The surface covered by this binder was a strongly acidic stretch of a DUF4259 domain-containing protein from Janthinobacterium. Aspartates and glutamates lined its helices and a connecting loop, with a few aromatic side chains and a proline among them. An 86-residue minibinder faced this surface with its second and third helices. All structures and outcomes here were computed rather than measured, and real binding may differ.

The target sequence was: MATWALDAFGNDYAMDWAQDLHEYKTLELVETTLDNVIDSTEAELQAPFAAEALAALDVIARLQGRPGAPDAATAEVDEWVAACRKKVTPQILDKARLAFERILSDASELRQLWQESEHGDEWQAEVAALRLRVLGAQSTPAA

The binder started as: NPEVDALIRRLREFIEELAAEFGEEFAAQRRFFERFFARIQRRYDRSDPDDEEDTRPARRQSRRLLRYMAYYRERQRERRRERAQQ

Predicted structure:
């Protein structure tokens, strides 16, 4: 199984995803990545889907000027973000909200793997910090 | 586009292979993979099959779905081995 680290790009799936990002000039890959997570309603959300979605969410945070702590592993993503002329839309932020809900849900394999480790609370805190960078302090009201 | 056509054909085959290997355990995941596959198909149907750049999103998402189905297969084989040890 792939090795997982706490940060969004600390795994092979996210790093491979980041390489693919450079072949796009638009947010199509980001949007499609989030859609794949949102569409996993009746099935377990497999960890690779969640990992790529967290990478996409991190890109959204960076596009909004909220990159978080410096990390050498994100240099490739930072170059893409600096060159990207597309803006994060309200529709993309709605997808981001739904994707976070799925990633943090009981059906998320990635959440389960981290909860089985001694680092589950750390992972939850990392995802919560990313959510704040993407959606801000006040998220969409509950349904 | 012959490359994307081949990938789409392989996706359909892989879903059938997973269904044959895992049976009812695969039912919920099959519905998810089929929805993903349907989105790929719709994206490809909107594209100009002779334009490499226009078909690239369908190609990339097809390769992603193949990777995810391979992950699912290995994960489920591992879970079966773990059950057999109990």
């Amino acid at each position: 199984m792939a090795t997982w680290a706490l940060d969004a790009f600390g795994n092979d799936y996210a790093m491979d995803w980041a390489q693919d990002l450079h072949e796009y000039k638009t947010l199509e890959l980001v949007e499609t990545t989030l859609d794949n997570v949102i569409d996993s309603t009746e099935a377990e959300l497999q960890a690779p889907f969640a990992a790529e979605a967290l990478a996409a969410l991190d890109v959204i945070a960076r596009l909004q000027g909220r990159p978080g702590a410096p990390d050498a592993a994100t240099a490739e993503v930072d170059e893409w973000v600096a060159a990207c002329r597309k803006k994060v839309t309200p529709q993309i932020l709605d997808k981001a909200r739904l994707a976070f809900e799925r990633i943090l849900s009981d059906a998320s394999e990635l959440r389960q793997l981290w909860q089985e480790s001694e680092h589950g609370d750390e992972w939850q805190a990392e995802v919560a910090a990313l959510r704040l960078r993407v959606l801000g302090a006040q998220s969409t009201p509950a349904a | 586009n012959p490359e994307v056509d081949a990938l789409i054909r392989r996706l359909r085959e892989f879903i059938e292979e997973l269904a044959a290997e895992f049976g009812e355990e695969f039912a919920a995941q099959r519905r998810f993979f089929e929805r993903f596959f349907a989105r790929i198909q719709r994206r490809y149907d909107r594209s100009d099959p002779d334009d490499e750049e226009d078909t690239r999103p369908a190609r990339r998402q097809s390769r992603r779905l193949l990777r995810y189905m391979a992950y699912y297969r290995e994960r489920q084989r591992e879970r079966r081995r773990e059950r057999a040890q109990q």

On the binder's second helix, F32, F33 and F36 gathered around the target's F49. On its third, Y68 and Y71 lay against the target's P48, while arginines from both helices reached the surrounding carboxylates. Each step made one change to the working design, meaning the best binder up to that point.

The first step, R79H, near the end of the third helix, left predicted binding about the same. The arginine had formed a salt bridge with the target's E44, whereas histidine found no steady partner. That bridge apparently contributed little, as is common for ion pairs exposed to water. The working design kept R79.

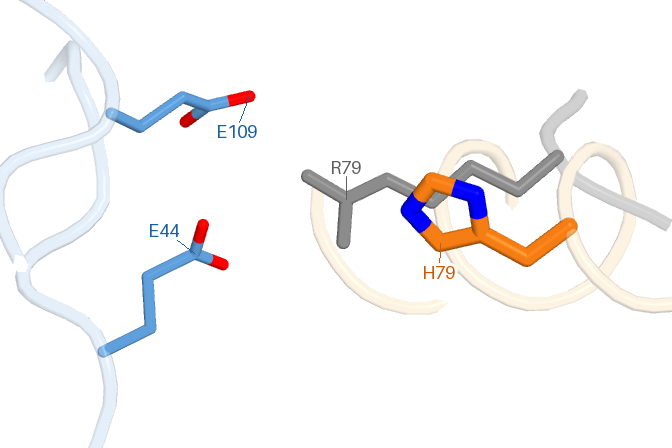
R79H is shown with the old side chain in gray, the new one in orange, and the target's E44 and E109 in blue. In every panel, a dashed line is a polar contact in that particular model; only those that persist from model to model count as bonds in the text.

Next came Q61Y, earlier in the same helix, which the calculation neither favored nor disfavored. Glutamine had only grazed the target's L29, T32 and N36, and tyrosine merely brushed Y24, E28, L29 and T32. The larger ring seemed to find nowhere to settle, and Q61 stayed.

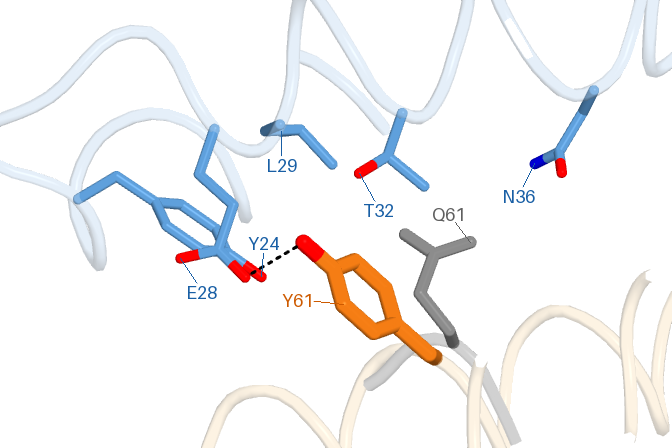
Q61Y is shown with the target's Y24, E28, L29, T32 and N36.

On the second helix, F32Y gave a comparable predicted binder. Tyrosine kept the phenylalanine's contacts with the target's N36, D39, S40 and F49 and added a hydrogen bond to the backbone of N36. A hydroxyl gives up bonds to water when it enters an interface, which may have cancelled the gain. The change was set aside.

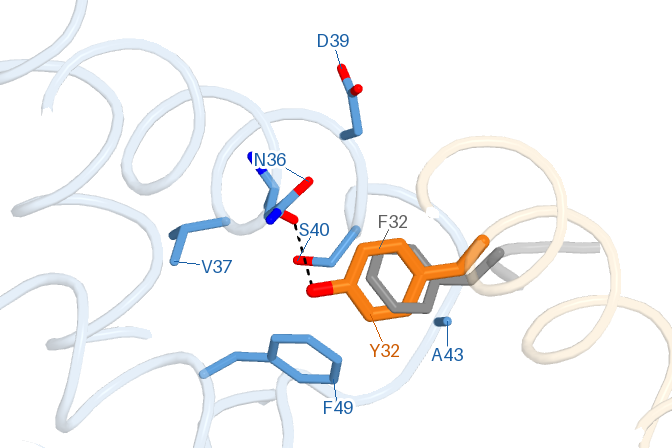
F32Y is shown among the target's N36, D39, S40 and F49.

Y68H, on the third helix, was predicted to bind better. Like tyrosine, histidine rested against the target's P48, F49 and E52 and hydrogen-bonded to E52. Nearby, the binder's R64 gained close contact with the target's D20. Such similar contacts did not readily explain the result, though the tyrosine ring may have been an awkward fit. H68 entered the working design.

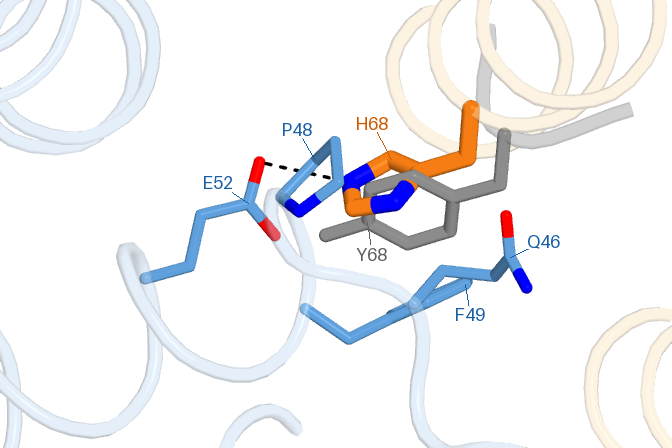
Y68H is shown beside the target's P48, F49 and E52.

With H68 in place, R75Q made no appreciable difference to predicted binding. A salt bridge from the third helix to the target's E109 dwindled to a glancing contact. Meanwhile, the binder's Y72 settled against the target's Q46, and its H68 lost some contact with the target's E52. The bridge appeared dispensable, but glutamine offered no advantage, so R75 remained.

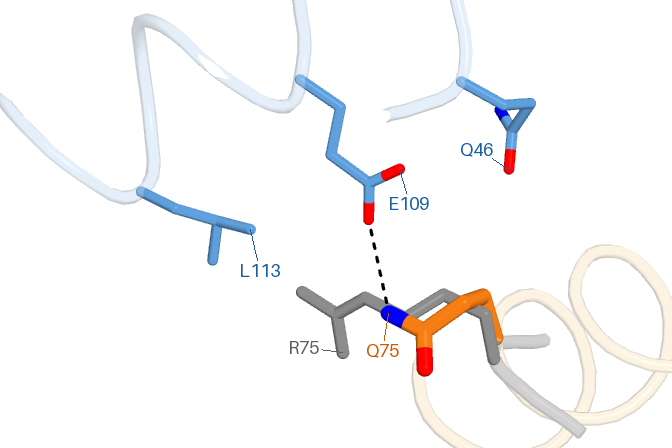
R75Q is shown with the target's Q46, E109 and L113.

Back on the second helix, F36I was favored by the calculation. In the working design, phenylalanine had leaned on the target's F49, while isoleucine touched both F49 and N36 of the target. The binder's F32 and Y72 also gained contact with the target's D39 and Q46, respectively. A compact, branched side chain perhaps let the helices seat more closely while keeping the patch hydrophobic. I36 was carried forward.

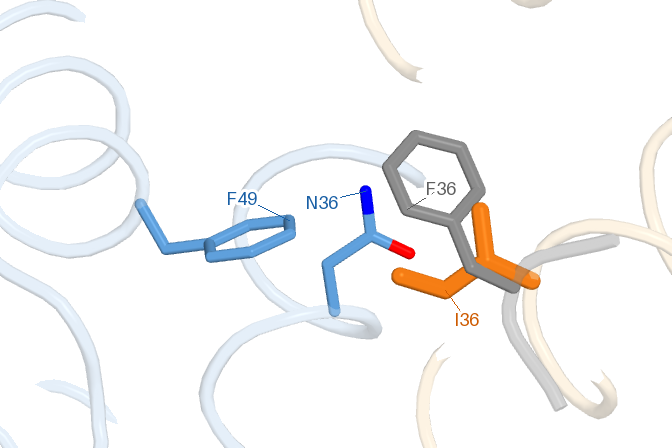
F36I is shown against the target's N36 and F49.

The following step, R60I, early in the third helix, produced a better predicted binder. Arginine had formed salt bridges with the target's D20 and E23. Isoleucine gave these up, but still lay against both residues and also met the target's Y24. The binder's P57 and Q61 gained contact with the target's E28 and T32, respectively, although its R64 fitted less closely against the target's E52.

Even an acidic surface offers nonpolar atoms, in its aromatic rings and in the stems of its charged side chains. Covering these may have been worth more here than pairing charges. I60 joined H68 and I36 in the working design.

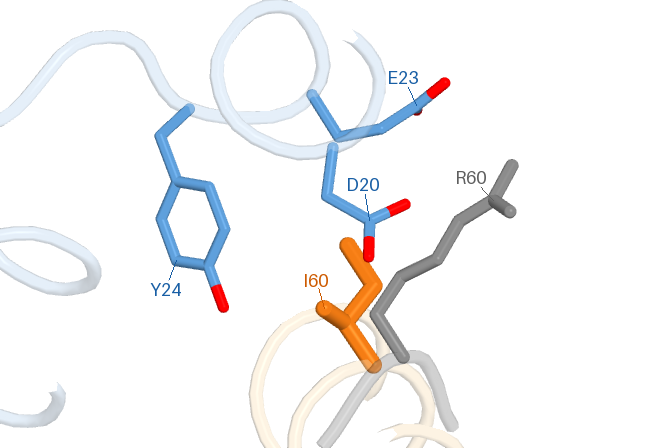
R60I is shown with the target's D20, E23 and Y24.

R79N was then predicted to bind about as well as the working design. By now, this third-helix arginine bridged to both E44 and E109 of the target. Asparagine held no lasting contact, and the binder's F32 lost touch with the target's A43. As with histidine earlier, the position seemed to bear little load. R79 was retained.

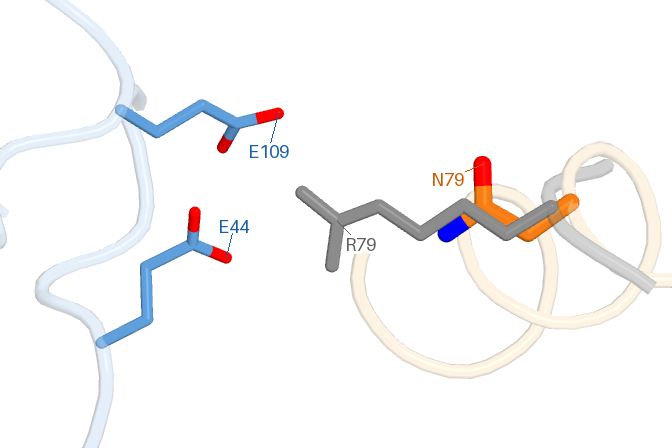
R79N is shown near the target's E44 and E109.

F32E, on the second helix, came out level in the calculation. The ring had spanned the target's N36, D39, S40, A43 and F49. Glutamate instead engaged the target's loop, hydrogen-bonding to S40 and to the backbone of T41, E42 and A43, and the binder's Q29 and R31 gained contact with that loop too. Polar bonds plausibly made up for the lost hydrophobic contact, and F32 stayed.

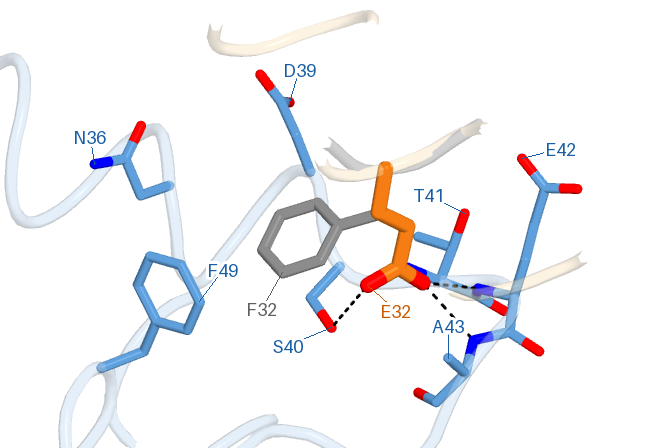
F32E is shown with the target's S40, T41, E42, A43 and F49.

At the same position, F32M also left predicted binding essentially unchanged. Methionine retained only the target's S40 and F49 as close neighbors, while the binder's R31 drew against the target's E42. The site evidently accommodated quite different side chains, and the working design stood.

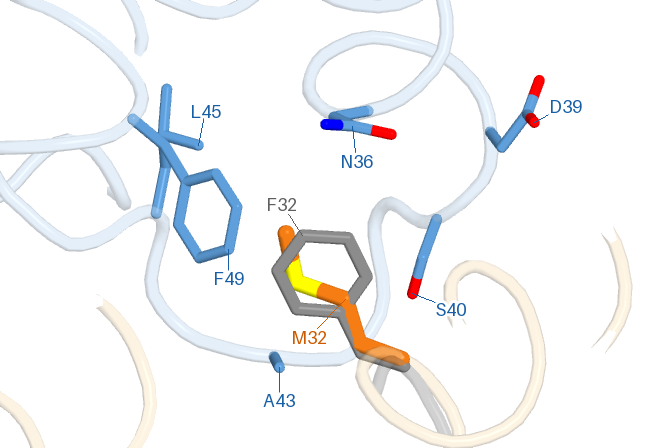
F32M is shown among the target's N36, D39, S40, A43 and F49.

A turn earlier in that helix, A28G was neither favored nor disfavored. Alanine's methyl group had rested on the target's E42 and A43, which glycine scarcely reached, and the binder's F32 also parted from A43. These small contacts probably mattered little. The change was not kept.

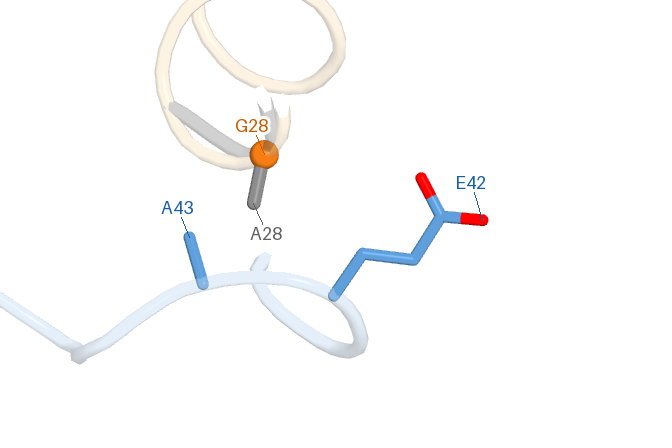
A28G is shown beside the target's E42 and A43.

Returning to the third helix, H68R yielded a similar predicted binder. Arginine stayed against the target's P48 and F49 and replaced the hydrogen bond to E52 with a salt bridge. Contact with the target's Y13 passed from the binder's R67 to its Y71. Since long arginine matched histidine, small size alone could not explain the advantage over tyrosine, and shape or flexibility may have mattered. H68 remained.

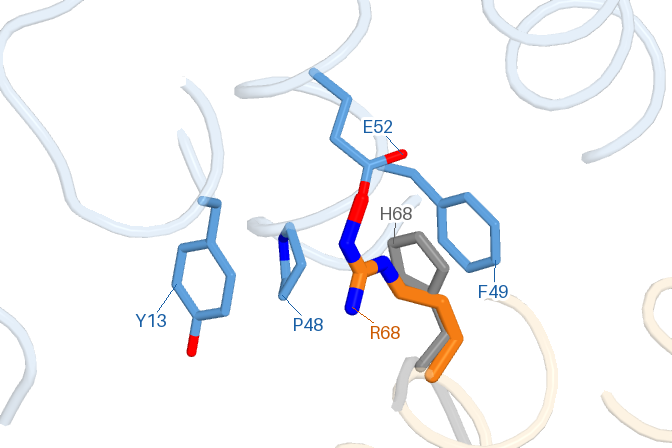
H68R is shown with the target's Y13, P48, F49 and E52.

R31E reversed a charge on the second helix, and predicted binding held steady. A salt bridge with the target's E42 became a close approach of like charges, which would ordinarily be unfavorable. Water and the mobility of the loop may have softened the repulsion. The working design kept R31.

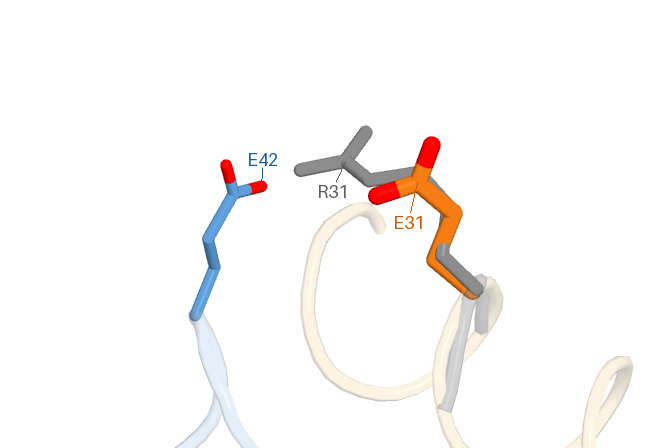
R31E is shown next to the target's E42.

One turn along, R35K was likewise neutral in the calculation. Arginine had hydrogen-bonded to the target's T41 and the backbone of D39, and had paired with E42. Lysine only skimmed D39, and the binder's A28 and F32 each lost some contact with the loop. The contacts did not explain why these losses were tolerated. R35 stayed.

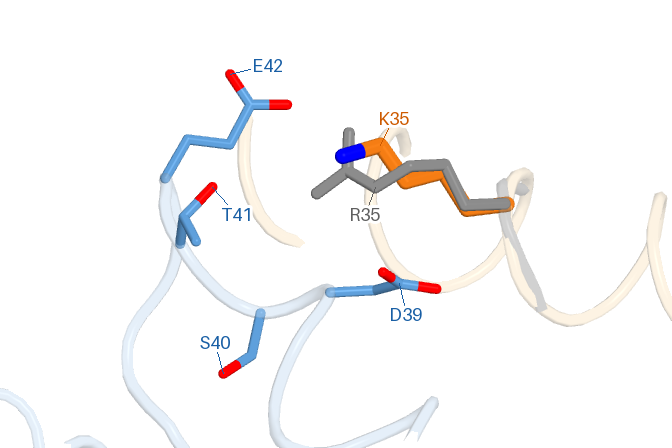
R35K is shown with the target's D39, S40, T41 and E42.

F32Y came up again, now alongside I36, I60 and H68, and was again predicted to bind about equally well. Tyrosine preserved the ring's contacts, which now included the target's A43, and hydrogen-bonded to the backbone of the target's N36. The extra bond brought no evident benefit in either setting, so F32 was kept.

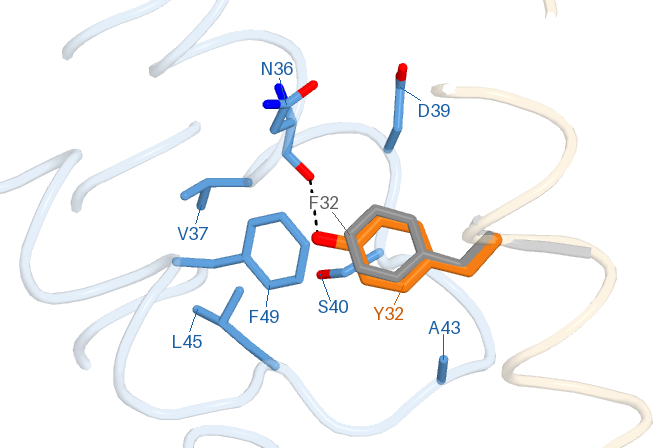
F32Y is shown among the target's N36, D39, S40, A43 and F49.

On the third helix, I60V gave an equivalent predicted binder. Valine covered the same target residues, D20, E23 and Y24, and the binder's R59 picked up a salt bridge with E23. This was consistent with a site suited to a branched hydrophobic side chain, with some latitude in size. I60 remained.

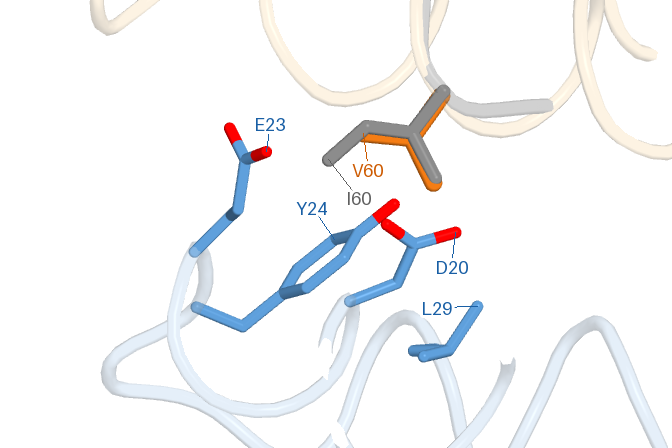
I60V is shown with the target's D20, E23, Y24 and L29.

Further along that helix, R67K had no clear effect on predicted binding. Lysine preserved the salt bridge with the target's D16 but lost the arginine's snug fit against Y13 and D16. A positive charge may have been sufficient, although no uncharged residue was tried here. The change was not adopted.

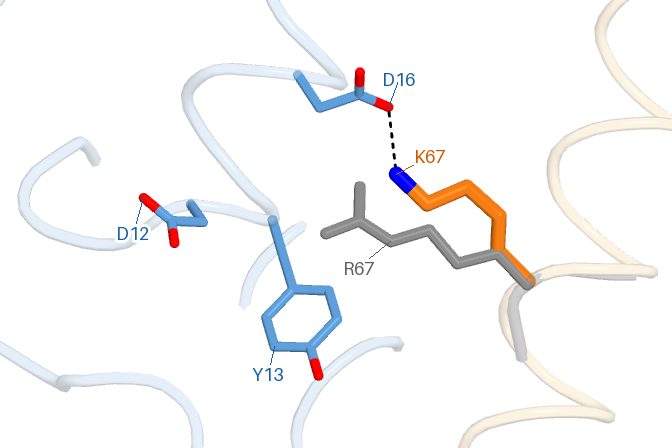
R67K is shown beside the target's D12, Y13 and D16.

Q61E, also on the third helix, was predicted to bind much like the working design. Glutamine had come to rest on the target's T32, whereas glutamate made only faint contact with T32 and Y24. As the tyrosine variant had suggested, this position seemed too loosely engaged to discriminate. Q61 stayed.

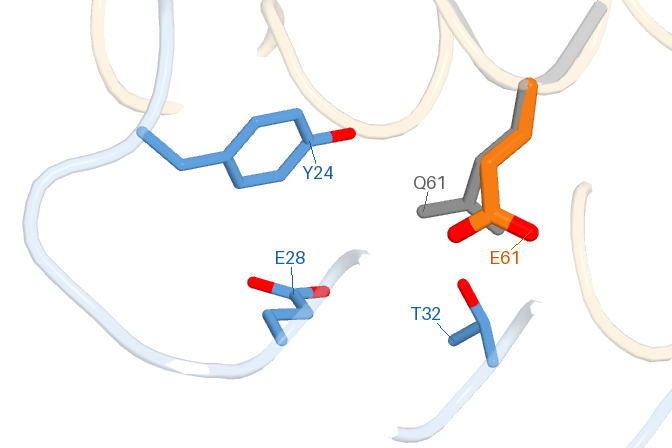
Q61E is shown with the target's Y24, E28 and T32.

The best design overall was therefore F36I/R60I/Y68H. It was predicted to bind far better than the starting design, and its interface was modelled with confidence.

Its sequence was: NPEVDALIRRLREFIEELAAEFGEEFAAQRRFFERIFARIQRRYDRSDPDDEEDTRPARIQSRRLLRHMAYYRERQRERRRERAQQ

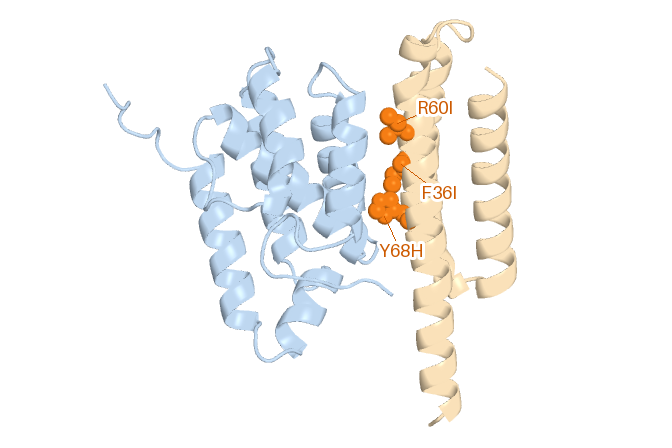
The whole final complex is shown with the target in pale blue, the binder in pale orange, and the side chains of F36I/R60I/Y68H as orange spheres.

What, then, did this target want from a binder? The predictions favored a close fit over the nonpolar parts of its acidic surface. That meant isoleucine at binder position 36, against the target's N36 and F49, and isoleucine or valine at position 60, against the target's D20, E23 and Y24. At position 68, it meant histidine or arginine, lying on the target's P48 and F49 while bonding to E52. The binder's F33, Y71 and Y72 extended the interface, and its R39, R43, R56, R63 and R64 paired with target carboxylates, though none of these was varied.

The choices to avoid, according to the calculation, were phenylalanine at binder position 36, arginine at 60 and tyrosine at 68. Position 32 accepted varied chemistry, lysine served at 67, and the salt bridges from 31, 35, 75 and 79 could each be lost singly without a clear cost. For all the target's negative charge, the predictions responded more to side chains that fitted than to any one salt bridge tested.